The binder, a nanobody, covers a patch of a YjcQ family protein from Negativicutes, possibly one domain of a longer chain. An acidic loop runs along part of this surface, beside aromatic and aliphatic side chains from helices, strands and loops. All structures and outcomes here are computed, and none has been tested at the bench.

Target: MDNFKIIYKILKVFEKNLDVEEPDWEDLTPKKLNISEVLWQNLIQMLIKAGYIDGIKITSTATGTYLTPINPQITLQGLQYLEENSMMRKAYRLAKGIKDITPGI

Starting nanobody: QVQLQESGGGLVQAGGSLRLSCAASGIILRKSAIAWYRQTPGKQRERIAIITIFGEIDYVDSVKGRFTISRDDAKNTMYLQMNSLIPEDTAVYYCNLVRRGRSRSEEFWGRGTQVTVSS

A model of the two together, with the target as the first chain:
Amino acid sequence: MDNFKIIYKILKVFEKNLDVEEPDWEDLTPKKLNISEVLWQNLIQMLIKAGYIDGIKITSTATGTYLTPINPQITLQGLQYLEENSMMRKAYRLAKGIKDITPGI
Amino acid sequence: QVQLQESGGGLVQAGGSLRLSCAASGIILRKSAIAWYRQTPGKQRERIAIITIFGEIDYVDSVKGRFTISRDDAKNTMYLQMNSLIPEDTAVYYCNLVRRGRSRSEEFWGRGTQVTVSS
């Protein structure tokens, strides 16, 4: 599965929980995303470190890295990523549709 | 009303195994952060195992490889499988739930169950 498609799915889960008093994170689990725990861990850490999501504490110990959810939420940067990605998808579909409809006028 | 009922504690010989259970009512375990803590007299409670709201599992080093936290969503019950027990595991074991909302968090505790490991 494309890692950017998974990243998009993750951010959409955070976005849908933005206006929810008691968020439900079931759709964020590795099982629901159909990815390994290792990949899930890496992607979540990347998103935190890049500033796309926050409210999750990263703790490194001698035996591993642990994620502690405090108040997980999407950041403004994460919302901007989703908006830009949506705009790119719309632009690509329009350009491809224009090419497909270009008759020999 | 949220209620947590622990069971499965007792006396066991070193090297033995026990399975602790914590049945919950009035709250959905799958949507909560769920954990096992233990406490010996004169010390602070120690979180030894957790399943986060993301479904990620972690343990303190002293129990890693010997203890396994799990949950049964259909029964709304969490478990702690404790293998290769040693006398240092003797403690009162508590189940703990945290429901984190945007404006507030709620924390719930079981009453505890005694585990005693004899040499």
């Amino acid at each position: 599965m494309d890692n950017f498609k998974i990243i998009y799915k993750i951010l959409k889960v955070f976005e849908k929980n933005l206006d929810v008093e008691e968020p439900d994170w079931e759709d964020l689990t590795p099982k629901k995303l159909n990815i390994s725990e290792v990949l899930w861990q890496n992607l979540i850490q990347m998103l935190i470190k890049a500033g796309y999501i926050d409210g999750i504490k990263i703790t490194s110990t001698a035996t591993g890295t642990y994620l502690t959810p405090i108040n997980p939420q999407i950041t403004l940067q994460g919302l901007q990523y989703l908006e830009e990605n949506s705009m790119m998808r719309k632009a690509y579909r329009l350009a491809k549709g224009i090419k497909d409809i270009t008759p020999g006028i | 009303q949220v209620q947590l009922q622990e069971s499965g504690g007792g006396l066991v010989q070193a090297g033995g195994s026990l399975r602790l259970s914590c049945a919950a009512s009035g709250i959905i375990l799958r949507k909560s952060a769920i954990a096992w803590y233990r406490q010996t007299p004169g010390k602070q409670r120690e979180r030894i195992a957790i399943i986060t709201i993301f479904g990620e599992i972690d343990y303190v080093d002293s129990v890693k490889g010997r203890f396994t936290i799990s949950r049964d969503d259909a029964k709304n019950t969490m478990y702690l499988q404790m293998n290769s027990l040693i006398p240092e595991d003797t403690a009162v074991y508590y189940c703990n739930l945290v429901r984190r909302g945007r404006s507030r968090s709620e924390e719930f505790w079981g009453r505890g169950t005694q585990v005693t490991v004899s040499s």

Numbering is sequential along each chain, not an antibody scheme. Each round alters the working design, the best so far, and is judged against it.

## Round 1: Phe54Asp

Phe54, in the nanobody's CDR2, lies against the target's Trp25, Leu28, Trp40, Ile56, Pro69 and Pro72. The swap is predicted to be severely damaging, leaving no reliable binding mode, and is dropped. A small carboxylate probably cannot fill this hydrophobic pocket and is costly to bury.

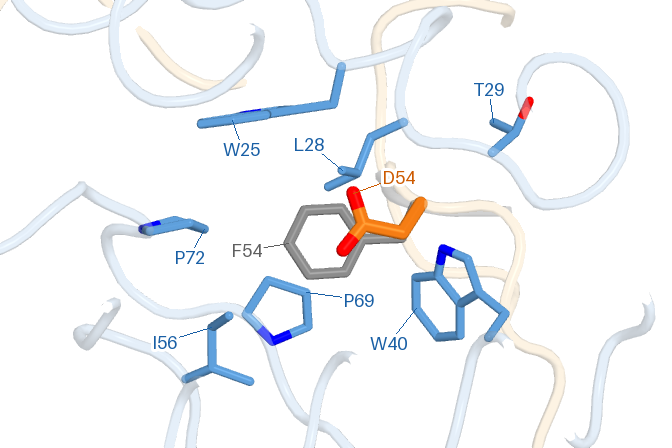
Phe54Asp laid onto the earlier pose near Trp25, Leu28 and Trp40, with the old side chain gray, the new one orange and target residues blue. In every panel, a dashed line is a polar contact in that particular model; the discussion ignores those that don't recur across predictions.

## Round 2: Asp58Ile + Ser103Arg

Asp58 in CDR2 rests on the target's Tyr66, while Ser103 in CDR3 hydrogen-bonds to the target's Glu21 through both backbone and side chain. The pair is predicted to be tolerated, without gain, and is not kept. Ile58 still meets Tyr66, Arg103 retains only the backbone bond, and the binder's Glu56 leaves the target's Leu67. The serine hydroxyl appears dispensable here.

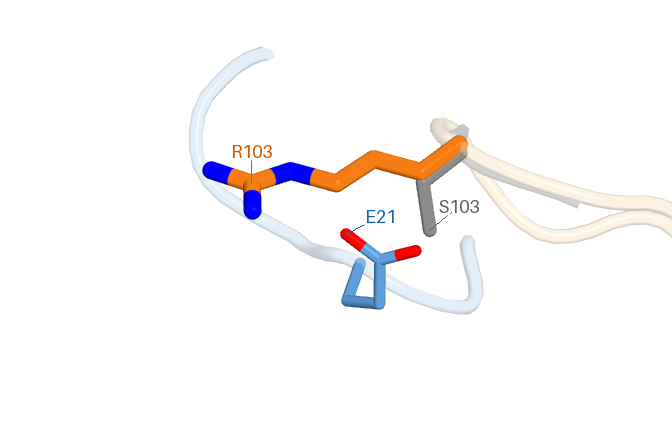
Ser103Arg beside the target's Glu21.

## Round 3: Ser103Phe

The same serine, with its two bonds to Glu21, now changes alone. The result is predicted to be damaging, with no dependable pose, so serine stays. Since arginine also lacks the hydroxyl, the likelier trouble is a rigid, nonpolar ring beside an acidic loop.

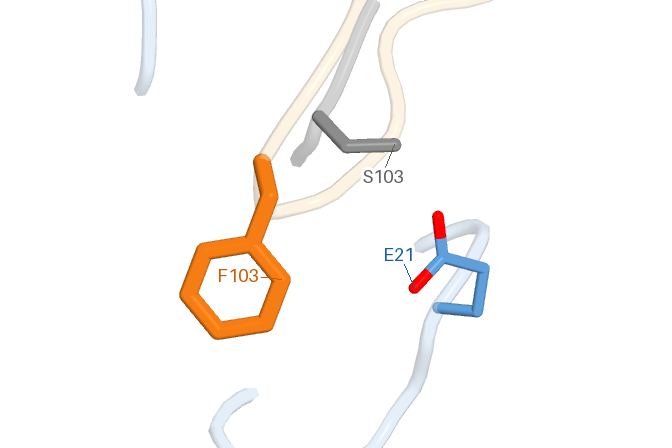
Ser103Phe beside the target's Glu21.

## Round 4: Glu56Gln + Ser105Val

The binder's Glu56 touches the target's Trp40 and Leu67 and hydrogen-bonds to Gln41, but sits near the like-charged Glu37. Ser105 in CDR3 has no lasting contact. Together the swaps are predicted to be advantageous, and both enter the working design. Gln56 keeps Trp40, gives up Leu67 and Gln41, and hydrogen-bonds to Glu37; Val105 stays clear of the target. Trading repulsion for a hydrogen bond is a plausible explanation, though neither swap is tested alone.

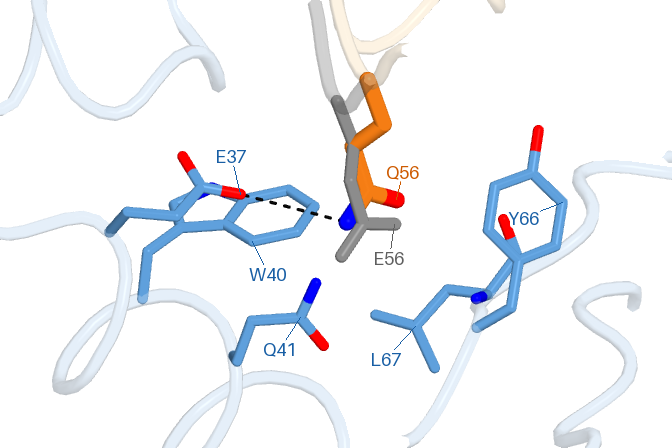
Glu56Gln among the target's Glu37, Trp40, Gln41 and Leu67.

## Round 5: Asp58Leu

Asp58 has just one partner on the target, Tyr66. Leucine is predicted to be neutral and is not adopted. It leans on the same ring, as isoleucine did, suggesting that this contact cares little about charge.

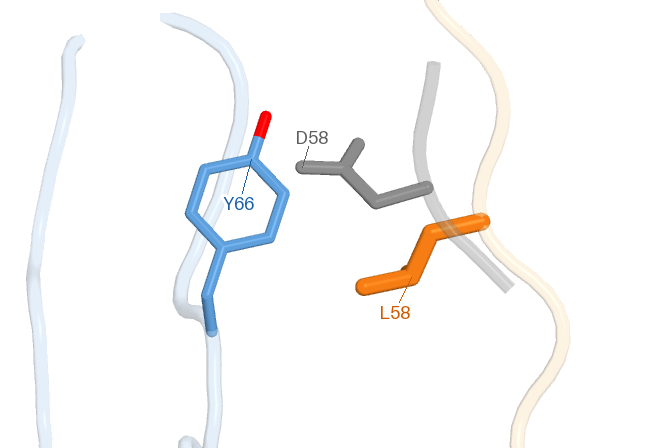
Asp58Leu against the target's Tyr66.

## Round 6: Arg102Lys + Arg104Ser

Arg102 in CDR3 hydrogen-bonds to the target's Asn71 and the backbones of Asn17 and Pro72. It also bonds to Glu21 through its own backbone and lies against Glu21 and Pro23. Arg104 only grazes Glu21. This combination is predicted to be badly damaging and is discarded, with no convincing pose. Lysine keeps the charge but probably cannot reproduce the guanidinium's spread of bonds, although the loss of Arg104 may contribute.

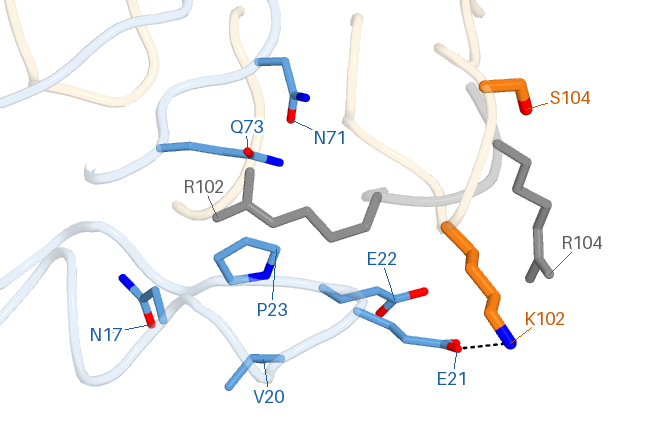
Arg102Lys + Arg104Ser near the target's Asn17, Glu21, Pro23 and Asn71.

## Round 7: Ile53Val + Arg104Tyr

Ile53 in CDR2 contacts the target's Trp25, Pro69 and Pro72; Arg104 brushes Glu21. Predicted to be tolerated but no better, the pair is set aside. Val53 loses Pro72, while Tyr104 settles against Glu21 and Glu22 and hydrogen-bonds to the latter. The binder's Arg99 loses its salt bridge to Glu22, so gains and losses may cancel.

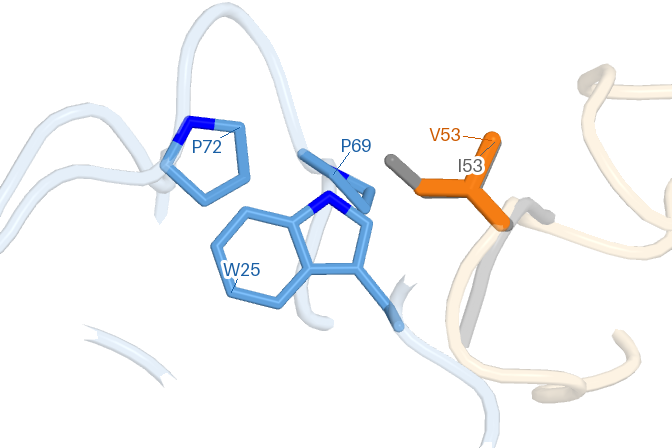
Ile53Val beside the target's Trp25, Pro69 and Pro72.

## Round 8: Arg100Lys + Arg102Tyr

Arg100 in CDR3 rests on the target's Ile70, and Arg102 holds its network around Asn17, Glu21, Asn71 and Pro72. Replacing both is predicted to be heavily damaging; no credible complex emerges, and the arginines stay. Suspicion again falls on position 102, where tyrosine lacks arginine's multiple donors, but the swaps cannot be separated.

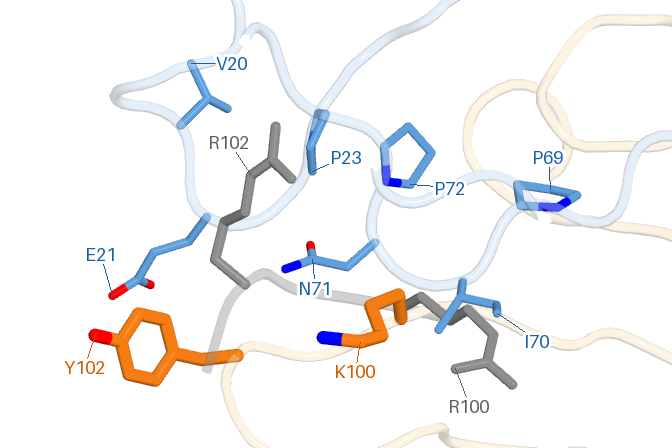
Arg100Lys + Arg102Tyr near the target's Glu21, Ile70, Asn71 and Pro72.

## Round 9: Lys31Gln + Ser103Val

Lys31 in CDR1 touches the target's Asp24, and Ser103 bonds to Glu21. The double swap is predicted to be strongly damaging and is rejected, its placement uncertain. Valine may, like phenylalanine, be too nonpolar for position 103, though a share for Gln31 cannot be excluded.

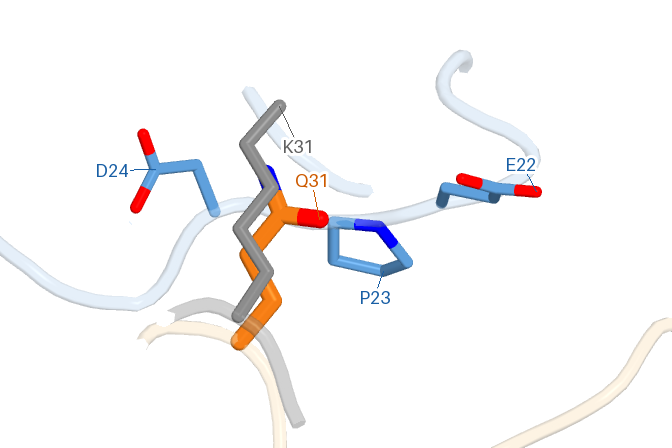
Lys31Gln near the target's Glu22, Pro23 and Asp24.

## Round 10: Phe54Ala + Gly101Ser

Phe54 occupies the pocket lined by the target's Trp25 and Trp40, whereas Gly101 in CDR3 scarcely reaches Glu21. These swaps are predicted to be very damaging, yield no trustworthy pose and go no further. An emptied pocket would fit round 1, although the effect of Ser101 is unknown.

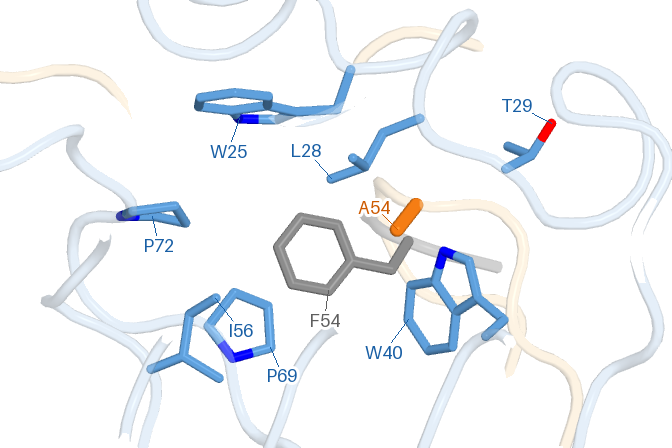
Phe54Ala amid the target's Trp25, Leu28, Trp40 and Ile56.

## Round 11: Ile53Val

Ile53, against the target's Trp25, Pro69 and Pro72, is now shortened on its own. This is predicted to be advantageous, and Val53 joins the working design. It keeps Trp25 and Pro69 and loses Pro72, so the contacts do not explain the gain. In round 7, Arg104Tyr may have masked the benefit.

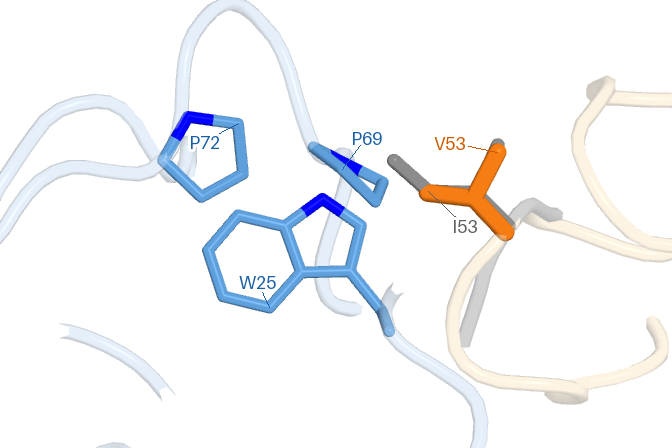
Ile53Val with the target's Trp25, Pro69 and Pro72.

## Round 12: Ala33Asp

Ala33 in CDR1 has no persistent contact with the target. Aspartate is predicted to be tolerated, with no advantage, and alanine remains. Asp33 just reaches the target's Pro69, and the binder's Arg100 gains a hydrogen bond to that proline's backbone, apparently too little to matter.

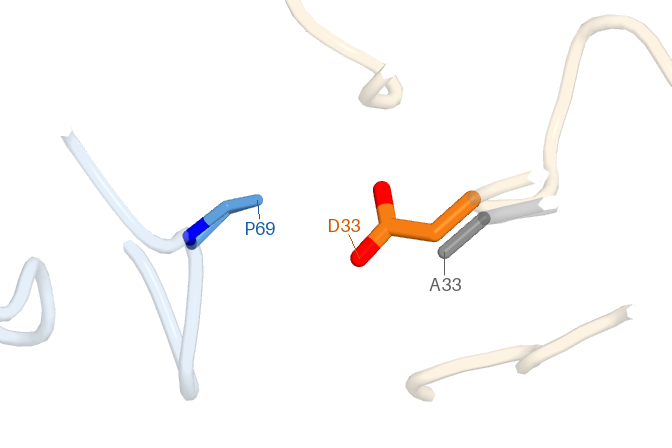
Ala33Asp near the target's Pro69.

## Round 13: Gly101Leu

Gly101 makes only glancing contact with the target's Glu21. A leucine here is predicted to be advantageous and is carried forward. It lies against Glu21 and Glu22, and the binder's Lys31 now reaches Glu22 too. Arg102 gives up one backbone bond to Glu21, while the binder's Glu106 no longer sits close to Glu22. Covering the glutamates' aliphatic stems and easing that repulsion may both help.

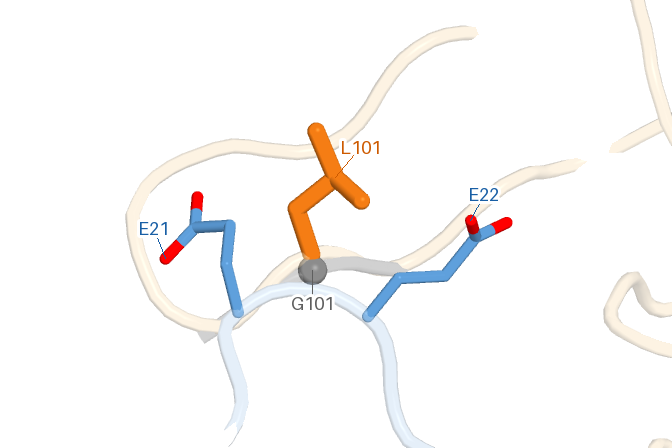
Gly101Leu against the target's Glu21 and Glu22.

## Round 14: Lys31Leu + Thr52Asn

Lys31 now touches the target's Glu22 and Asp24, and Thr52 in CDR2 touches Tyr66 and Pro69. The outcome is predicted to be neutral, so the working design stands. Both new residues keep those partners, and Asn52 adds hydrogen bonds to Tyr66 and the backbone of Leu67. Gln56 gains contact with Leu67 but loses its bond to Glu37, perhaps offsetting them.

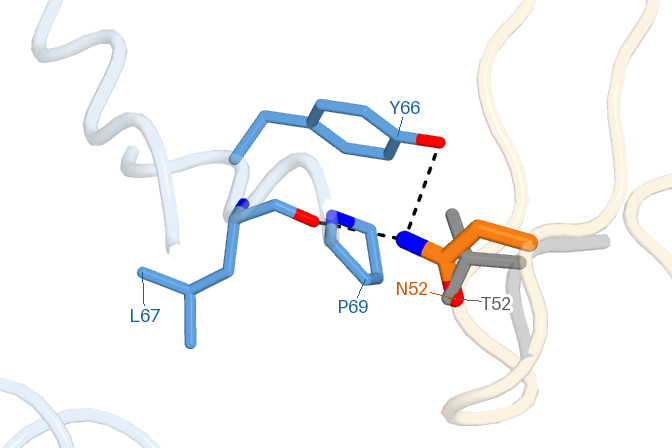
Thr52Asn beside the target's Tyr66, Leu67 and Pro69.

## Round 15: Phe54Ile

Phe54 spans the target's pocket from Trp25 and Pro72 to Leu28, Trp40, Ile56 and Pro69. Isoleucine is predicted to be damaging, though less so than aspartate, and is not retained. It stays in the pocket and adds Leu67 but misses Trp25 and Pro72. The binder's Thr52 loses Tyr66, Gln56 loses its Glu37 bond, and the binder's Asp73 approaches the target's like-charged Glu26. Hydrophobicity seems insufficient without the ring's size and shape.

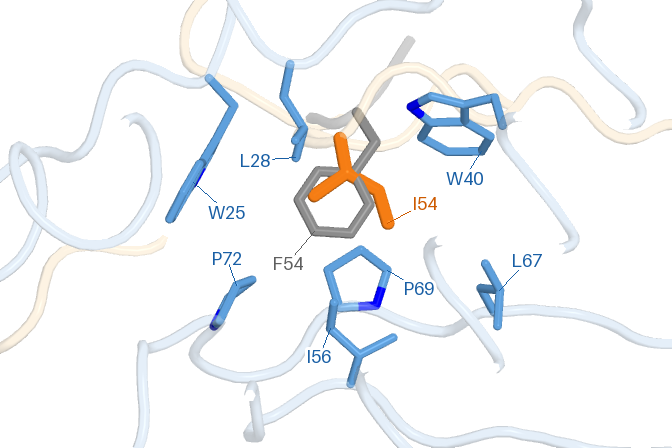
Phe54Ile among the target's Trp25, Leu28, Trp40 and Pro72.

## Round 16: Lys31Leu

Lys31, resting on the target's Glu22 and Asp24, changes alone. The swap is predicted to be tolerated without improvement, so lysine stays. Leu31 keeps both contacts, while the binder's Arg30 stops packing against the target's Glu26. Positive charge seems unnecessary at position 31, despite the acidic neighbors.

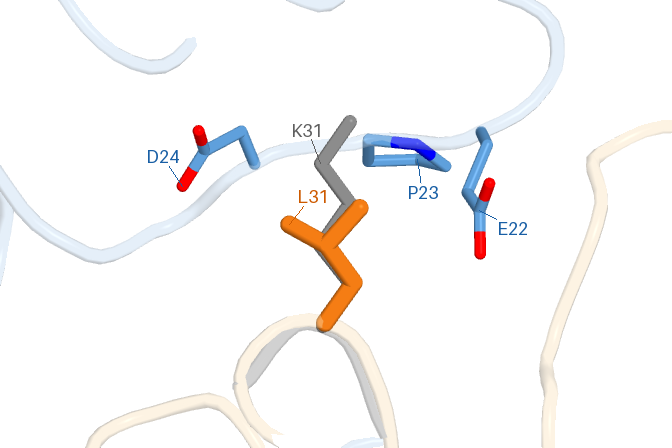
Lys31Leu beside the target's Glu22, Pro23 and Asp24.

## The best design and what the target wants

The best design carries Ile53Val + Glu56Gln + Gly101Leu + Ser105Val. It is predicted to be far better than the start, with moderate confidence in its modelled interface.

Final nanobody: QVQLQESGGGLVQAGGSLRLSCAASGIILRKSAIAWYRQTPGKQRERIAIITVFGQIDYVDSVKGRFTISRDDAKNTMYLQMNSLIPEDTAVYYCNLVRRLRSRVEEFWGRGTQVTVSS

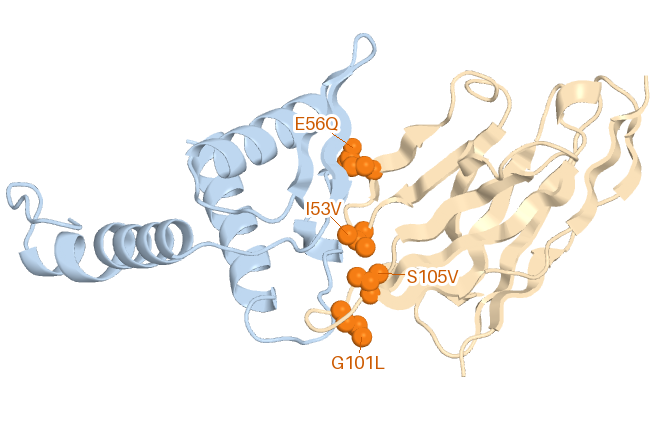
The final complex, target pale blue and binder pale orange, with side chains that differ from the start as orange spheres.

The predictions favor two anchors. One is the binder's Phe54, filling the pocket around the target's Trp25 and Trp40, with valine next door at 53. The other is Arg102, bonding to the target's Asn17, Glu21, Asn71 and Pro72, although it was only ever replaced alongside another residue.

Along the acidic loop, they favor leucine at binder position 101 and a polar side chain at 103. Arg30 and Arg99 supply modelled salt bridges there, to Asp24 and Glu26 and to Glu22 respectively, but neither was varied. Near the target's Glu37, a neutral amide at 56 looks preferable to an acid, with the caveat that it came with Val105. Positions 31, 33, 52 and 58 accept some substitutions without predicted gain.

The predictions argue against smaller or charged residues at 54, replacing Arg102 even with lysine, and nonpolar side chains at 103.